The chemical problem at this site on a Salmonella enterica regulatory protein is to satisfy two surfaces at once: an N-terminal strand with exposed backbone amides and carbonyls, and neighboring helices rich in nonpolar side chains. The binder is a nanobody, and both chains are numbered sequentially, without an antibody numbering scheme.

The target: MNLLQMDMNLLKVLYVLLETGSTGKTAQKLALSPSAVSHALMRLRDALHDPLFRREGNRQIPTPYAQALRDKLTPVFVSLNGGAVWR

The starting nanobody: DVQLVESGGGLVQPGGSLRLSCAASESTISDYPMAWYRQGPGEQRELVAVIVDDRLTAYADSVKGRFTISRDNAKNMVYLLMSNLRPEDTAVYYCNRGNQEPWGQGTQVTVSS

Predicted starting complex, target first:
């Protein structure tokens, strides 16, 4: 049993941010405001007890934990059989 | 190489509950995200719930608060506990290790009065 139950939309924000490295591009792709993406990242950090990203200039650099999540989440979110969960 | 067999579907009335099971036959599932997808009549398959690791789960907005994904790594089993079922939950439900071929046959859930 996991202690943490997350909205899929929150998990989608994490995945897209891992792919783009940019809160701005993430907001654009998900049709969210930049502040909504930042708020989602704060909620993710609190829930996962990990910074997830470190800002380096204009880029968001994932922590080792966040990179491991990216590897796990890619097959879940990438459409293989014609169905997109979030496009 | 893993084979996944879904079971536990059936006909239930609105407001009812079902527990779906997914048996993995030949590998440890603990190292992979496991997910439930569903496909309604004439619709594309959609991601419903995912268990990413031993502490992180996520749910589609349409099922959050009603469905609970879990797994038993010792038995190589994944479960989906569905409660307060609605007619729109009617679908074939599939489990999968991250959108990987091959898919199982799925298990039919029908919610009808």
């Amino acid at each position: 049993m996991n202690l943490l139950q997350m909205d899929m939309n929150l998990l989608k924000v994490l995945y897209v941010l891992l792919e783009t490295g940019s809160t701005g591009k993430t907001a654009q792709k998900l049709a969210l405001s930049p502040s909504a993406v930042s708020h989602a990242l704060m909620r993710l950090r609190d829930a996962l007890h990990d910074p997830l990203f470190r800002r380096e200039g204009n880029r968001q650099i994932p922590t080792p934990y966040a990179q491991a999540l990216r590897d796990k989440l890619t097959p879940v979110f990438v459409s293989l059989n014609g169905g997109a969960v979030w496009r | 190489d893993v084979q996944l067999v879904e079971s536990g579907g059936g006909l239930v009335q609105p407001g009812g509950s079902l527990r779906l099971s997914c048996a993995a036959s030949e590998s440890t599932i603990s190292d992979y995200p496991m997910a439930w997808y569903r496909q309604g009549p004439g619709e594309q398959r959609e991601l419903v719930a995912v268990i990413v690791d031993d502490r992180l789960t996520a749910y589609a907005d349409s099922v959050k608060g009603r469905f609970t994904i879990s797994r038993d790594n010792a038995k190589n089993m994944v479960y989906l506990l569905m409660s307060n079922l609605r007619p729109e939950d009617t679908a074939v439900y599939y489990c999968n290790r991250g959108n990987q071929e091959p898919w199982g046959q799925g298990t039919q859930v029908t919610v009808s009065s």

Initially, CDR2 pairs with the target's strand, with nanobody T57 and Y59 bonding to the backbone of target L4, M6 and M8. Nanobody P33, V50 and V52 lie against the helix carrying target K72, L73 and V76. All structures and binding changes here are computed, not measured. Each trial modifies the best design so far, called the template.

Trial 1 is G98H, at a CDR3 glycine that grazes target P75 and V76. The variant is predicted to bind far more weakly. No reliable pose emerges, perhaps because the ring lacks room or the loop needs glycine's flexibility.

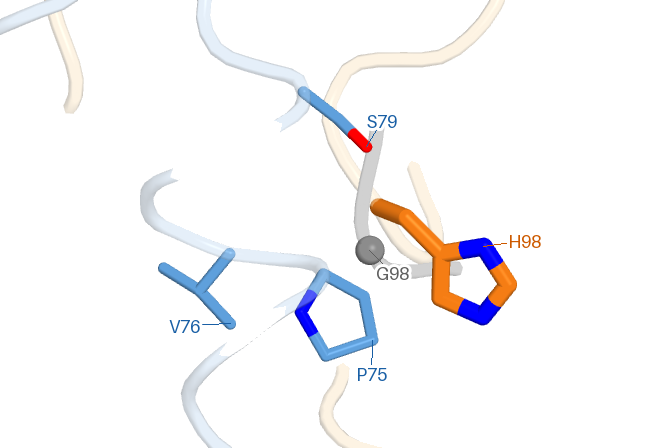
G98H near target P75, V76 and S79, with the old side chain gray, the new orange and target residues blue. Here and below, any dashes link polar atoms that lie close in one sampled model; the discussion ignores those that don't recur across predictions.

Trial 2 is D54E+R55Y+Q100L. In CDR2, D54 brushes target M1, while R55 hydrogen-bonds to target L4, L48 and Y65; in CDR3, Q100 has no steady contact. This design is predicted to bind more tightly and becomes the template. Y55 keeps the L4 backbone bond and packs against target M1, E54 skims target L3, and L100 stays free. Framework Y37 also gains a bond to the backbone of target V76. Nonpolar packing may help, but the credit cannot yet be divided.

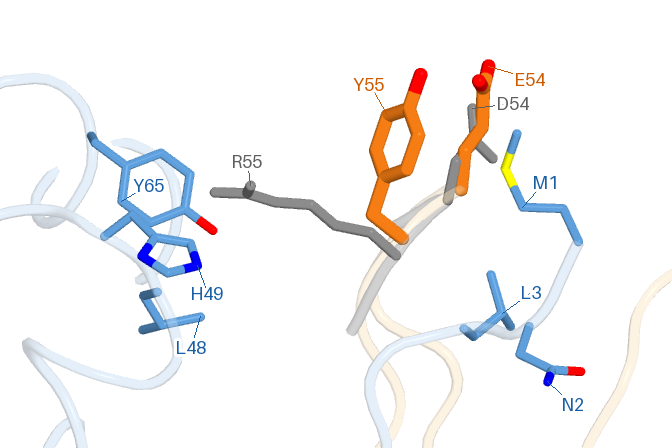
R55Y and D54E near target M1, L3, L48 and Y65.

Trial 3, Y55R, removes the ring lying against target M1. Binding is predicted to weaken. Arginine retains only the L4 backbone bond, suggesting that an uncharged, largely nonpolar side chain better suits this end of the strand.

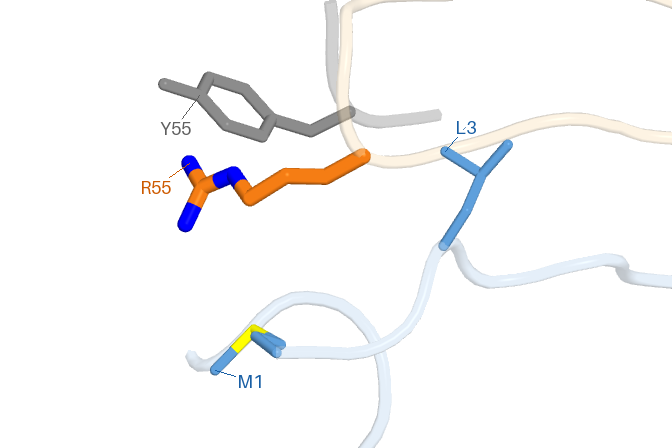
Y55R beside target M1 and L3.

Trial 4 combines I51S+V52Y+Y55D in CDR2. I51 has no steady contact, V52 rests on target L73, and Y55 meets target M1 and L4. Predicted binding is much weaker, with no dependable pose. Tyrosine could crowd the helix, though the charge at 55 or a loosened loop at 51 could also be responsible.

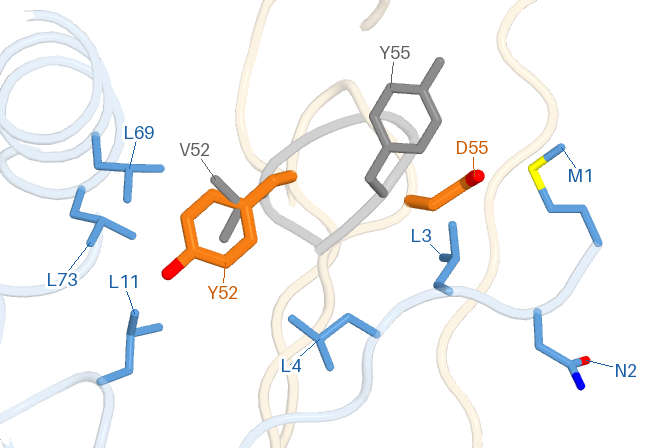
V52Y and Y55D, overlaid on the template's pose, near target M1, L4 and L73.

Trial 5, V52P+Y55F+A58T, changes the same V52 and Y55, along with A58, which nestles among target M6, M8 and L11. The model predicts far weaker binding and cannot place the nanobody confidently. Proline may distort CDR2, or branched threonine may not fit the alanine's space.

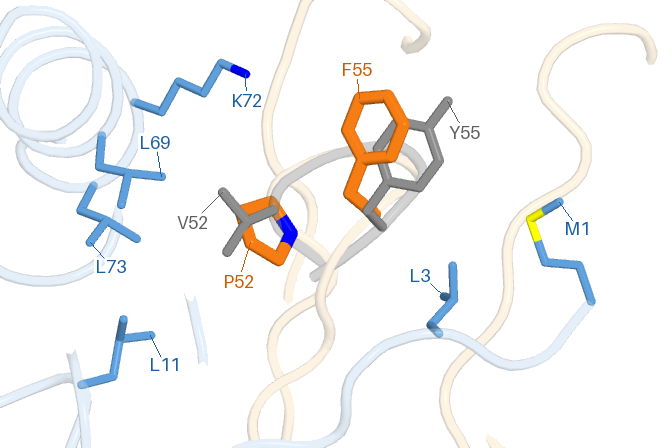
V52P and Y55F, overlaid on the template's pose, near target M1, K72 and L73.

Trial 6 is D53N+Y55N+L56Y. Besides Y55 on the strand, it replaces D53, which forms a salt bridge with target K72, and L56, which packs against target L4, M6 and L48. The variant is expected to bind much more weakly, and its pose is uncertain. Losing the charge pair and enlarging the leucine are both plausible costs.

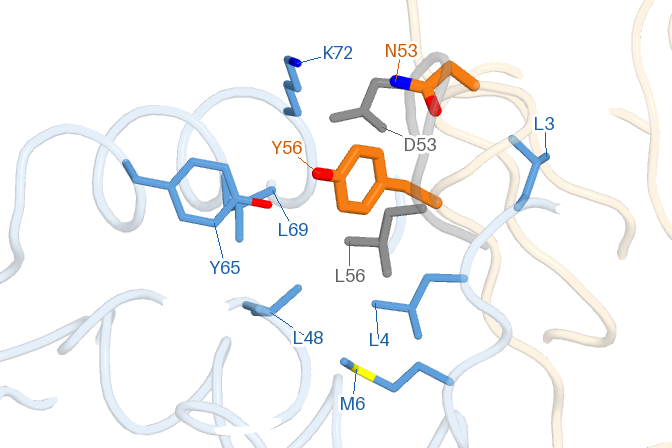
L56Y and D53N, overlaid on the template's pose, near target L4, M6, L48 and K72.

Trial 7 makes the substitution N99P in CDR3, where the asparagine lies against target P75. It is predicted to bind more tightly and becomes the template. P99 packs against target V76 and L100 now reaches target V78, although Y37 gives up its bond to V76. Proline probably holds the loop in a shape that presents nonpolar side chains to the helix.

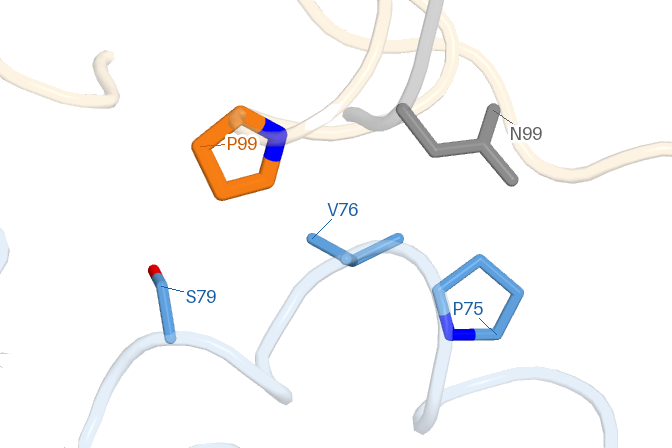
N99P near target P75, V76 and S79, with the earlier binder overlaid on the new pose.

Trial 8 is Y55F+L56A+A58P. Y55 now contributes just its backbone bond to target L4, while L56 and A58 cover target L4, M6, M8, L11 and L48. Much weaker binding is predicted, without a trustworthy pose. Alanine likely leaves a cavity, and proline may deform the pairing strand.

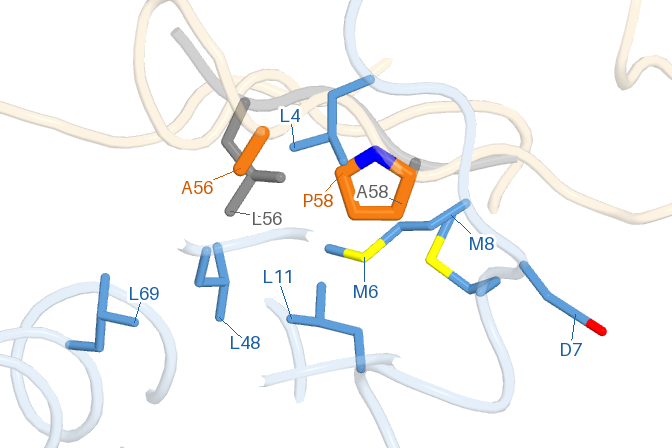
A58P and L56A near target L4, M6, M8, L11 and L48.

In trial 9, P33D+R97M+L100V, the outgoing CDR1 proline packs against target K72, R97 grazes target P75 and V76, and L100 touches target V78. This variant is predicted to bind far more weakly and finds no convincing pose. Aspartate might have paired with the lysine, but any such benefit seems outweighed by lost packing or altered loop shape.

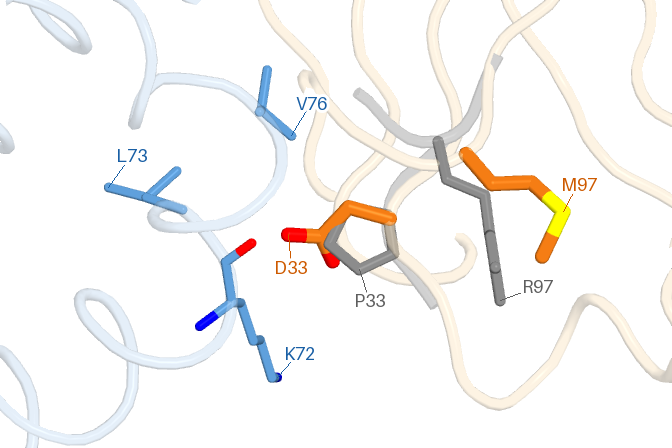
P33D and R97M, overlaid on the template's pose, near target K72, L73 and V76.

Trial 10 is V52T+D53E+R97A. V52 lies on target K72 and L73, D53 pairs with that lysine, and R97 skims the helix. Predicted binding drops sharply, and the pose is unresolved. The CDR2 substitutions look conservative, yet one adds a hydroxyl to a nonpolar contact and the other shifts a charge outward; losing R97 may also matter.

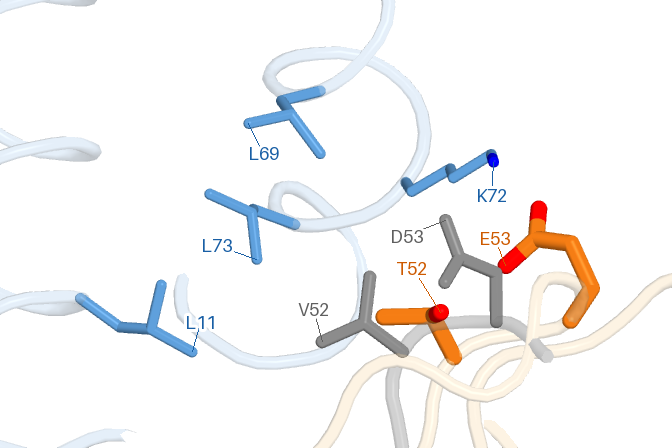
V52T and D53E, overlaid on the template's pose, near target L69, K72 and L73.

Trial 11, Y55F+L56A+Y59W, alters the pairing strand. Y55 bonds to target L4, L56 fills the space by target L4, M6 and L48, and Y59 rests on target Q5 while bonding to M6 and M8. Binding is predicted to be far weaker. The backbone bonds survive and W59 packs against target M6 and D7, but A56 hardly reaches its neighbors, and contacts with target K72 and F77 are lost elsewhere. Strand pairing alone seems insufficient, and the shortened leucine is a likely, though unisolated, cause.

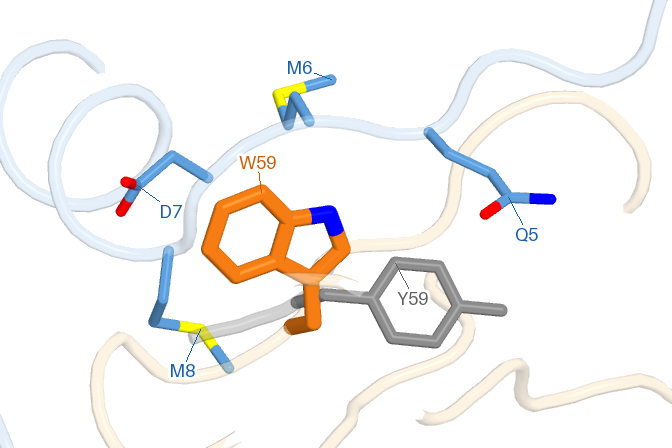
Y59W beside target Q5, M6, D7 and M8.

Trial 12 is D53N+L56T+L100D, replacing the partner of target K72, the leucine against target L4, M6 and L48, and the leucine on target V78. The prediction is for much weaker binding, with no settled pose. Removing a salt bridge while making nonpolar contacts polar could explain it.

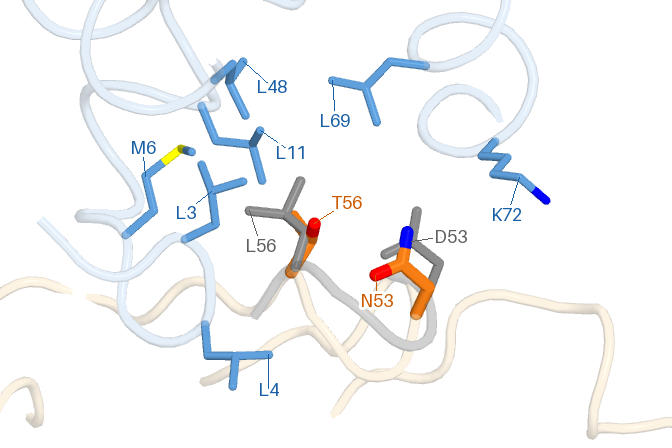
L56T and D53N near target L4, M6, L48 and K72.

Trial 13 reworks CDR3 with R97Y+P99I+L100F. R97 lightly touches target P75 and V76, P99 sits on V76, and L100 on V78. The design is predicted to bind far more weakly. Y97 packs against the helix and hydrogen-bonds to target K72 and V76, I99 moves to P75, and Y37 gains bonds, while F100 loses steady contact and V52 leaves target L73. The contacts do not readily explain so large a loss, though a shifted fit on the helix may contribute.

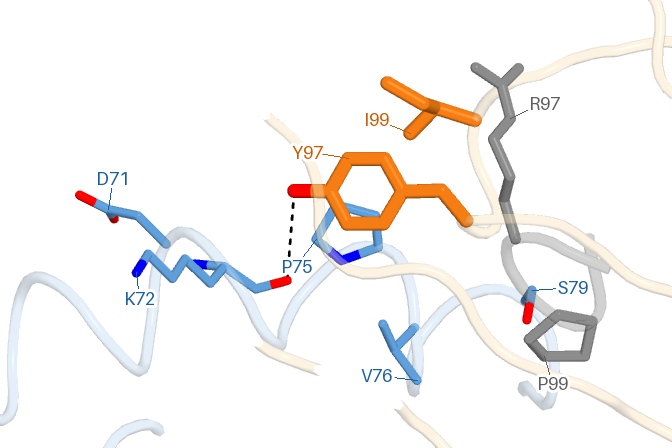
R97Y and P99I near target K72, P75, V76 and S79.

Trial 14 is V50I+L56D+G98A. V50 spans target M8 and V76, L56 sits by target L4, M6 and L48, and G98 just meets the helix. Far weaker binding is expected, and no pose is credible. A carboxylate among nonpolar residues is probably costly, and the added bulk at 50 and 98 may compound it.

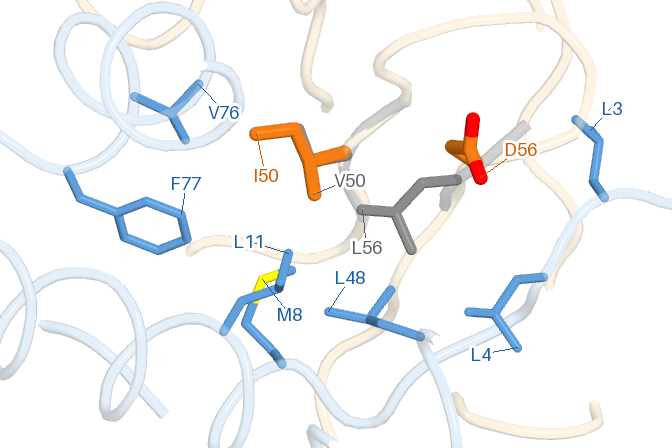
L56D and V50I, overlaid on the template's pose, near target L4, M8, L48 and V76.

Trial 15 is T28I+E54D+P99N. T28 in CDR1 has no steady contact, E54 brushes target L3, and P99 lies on target V76. The variant is predicted to bind more weakly. I28 stays free and D54 still brushes L3, but N99 returns to target P75, while L100 and V52 lose their helix contacts. Y37 regains its bond to V76. This largely reverses trial 7, pointing to the lost proline.

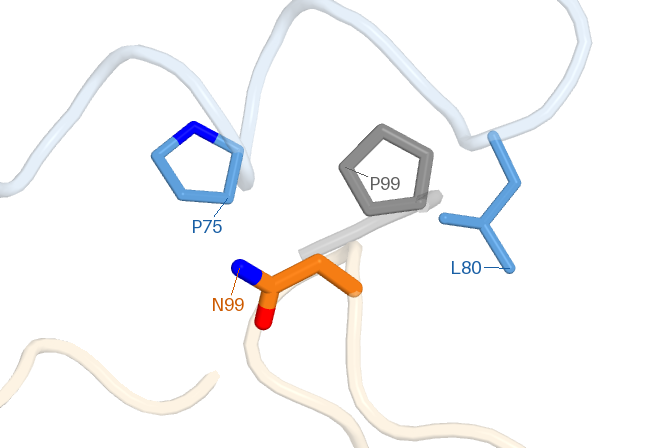
P99N near target P75 and L80, with the earlier binder overlaid on the new pose.

Trial 16, Y55M, replaces the tyrosine whose backbone bonds to target L4. Predicted binding is essentially unchanged, so the template stays. Methionine keeps that bond and packs against target M1, suggesting that the position needs no aromatic ring and that touching M1 is not decisive by itself.

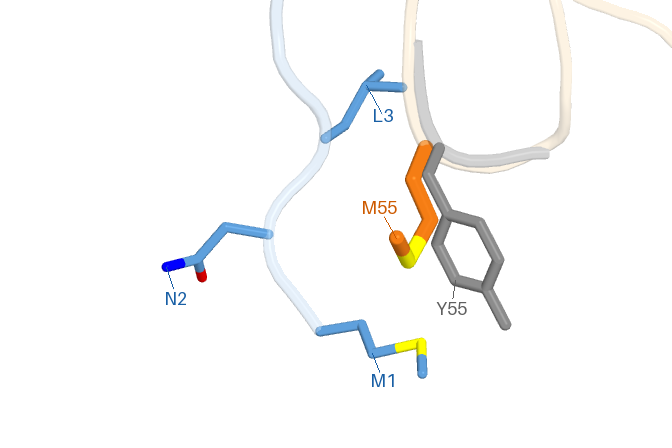
Y55M beside target M1, N2 and L3.

The best design comes from trial 7 and carries D54E+R55Y+N99P+Q100L. It has a confidently modelled interface and is predicted to bind far more tightly than the starting nanobody.

Its sequence: DVQLVESGGGLVQPGGSLRLSCAASESTISDYPMAWYRQGPGEQRELVAVIVDEYLTAYADSVKGRFTISRDNAKNMVYLLMSNLRPEDTAVYYCNRGPLEPWGQGTQVTVSS

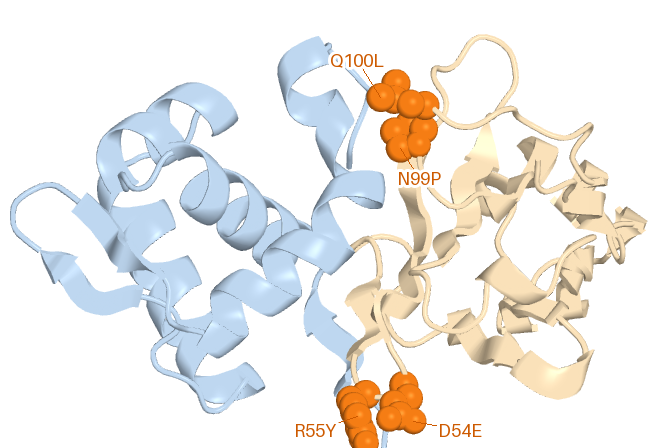
The final complex, with the target pale blue, the binder pale orange and side chains that differ from the start as orange spheres.

The predictions favor a binder whose positions 55, 57 and 59 pair with the backbone of target L4, M6 and M8, backed by close nonpolar packing. That means leucine at binder 56, small alanine at 58, valines at 50 and 52, and framework L47 against target M8 and F77. At target K72, the best design keeps P33 for packing and D53 for a salt bridge. Most of these residues were changed only in combination, or not at all, so their individual importance is inferred.

Single substitutions give firmer evidence: the model prefers tyrosine to arginine at binder 55 and accepts methionine, and it prefers glycine to histidine at 98 and proline to asparagine at 99, which brings L100 onto target V78. The predictions argue against small, polar or bulky replacements for L56, proline in the pairing strand, and new CDR3 hydrogen bonds that come at the expense of the nonpolar fit on the helix.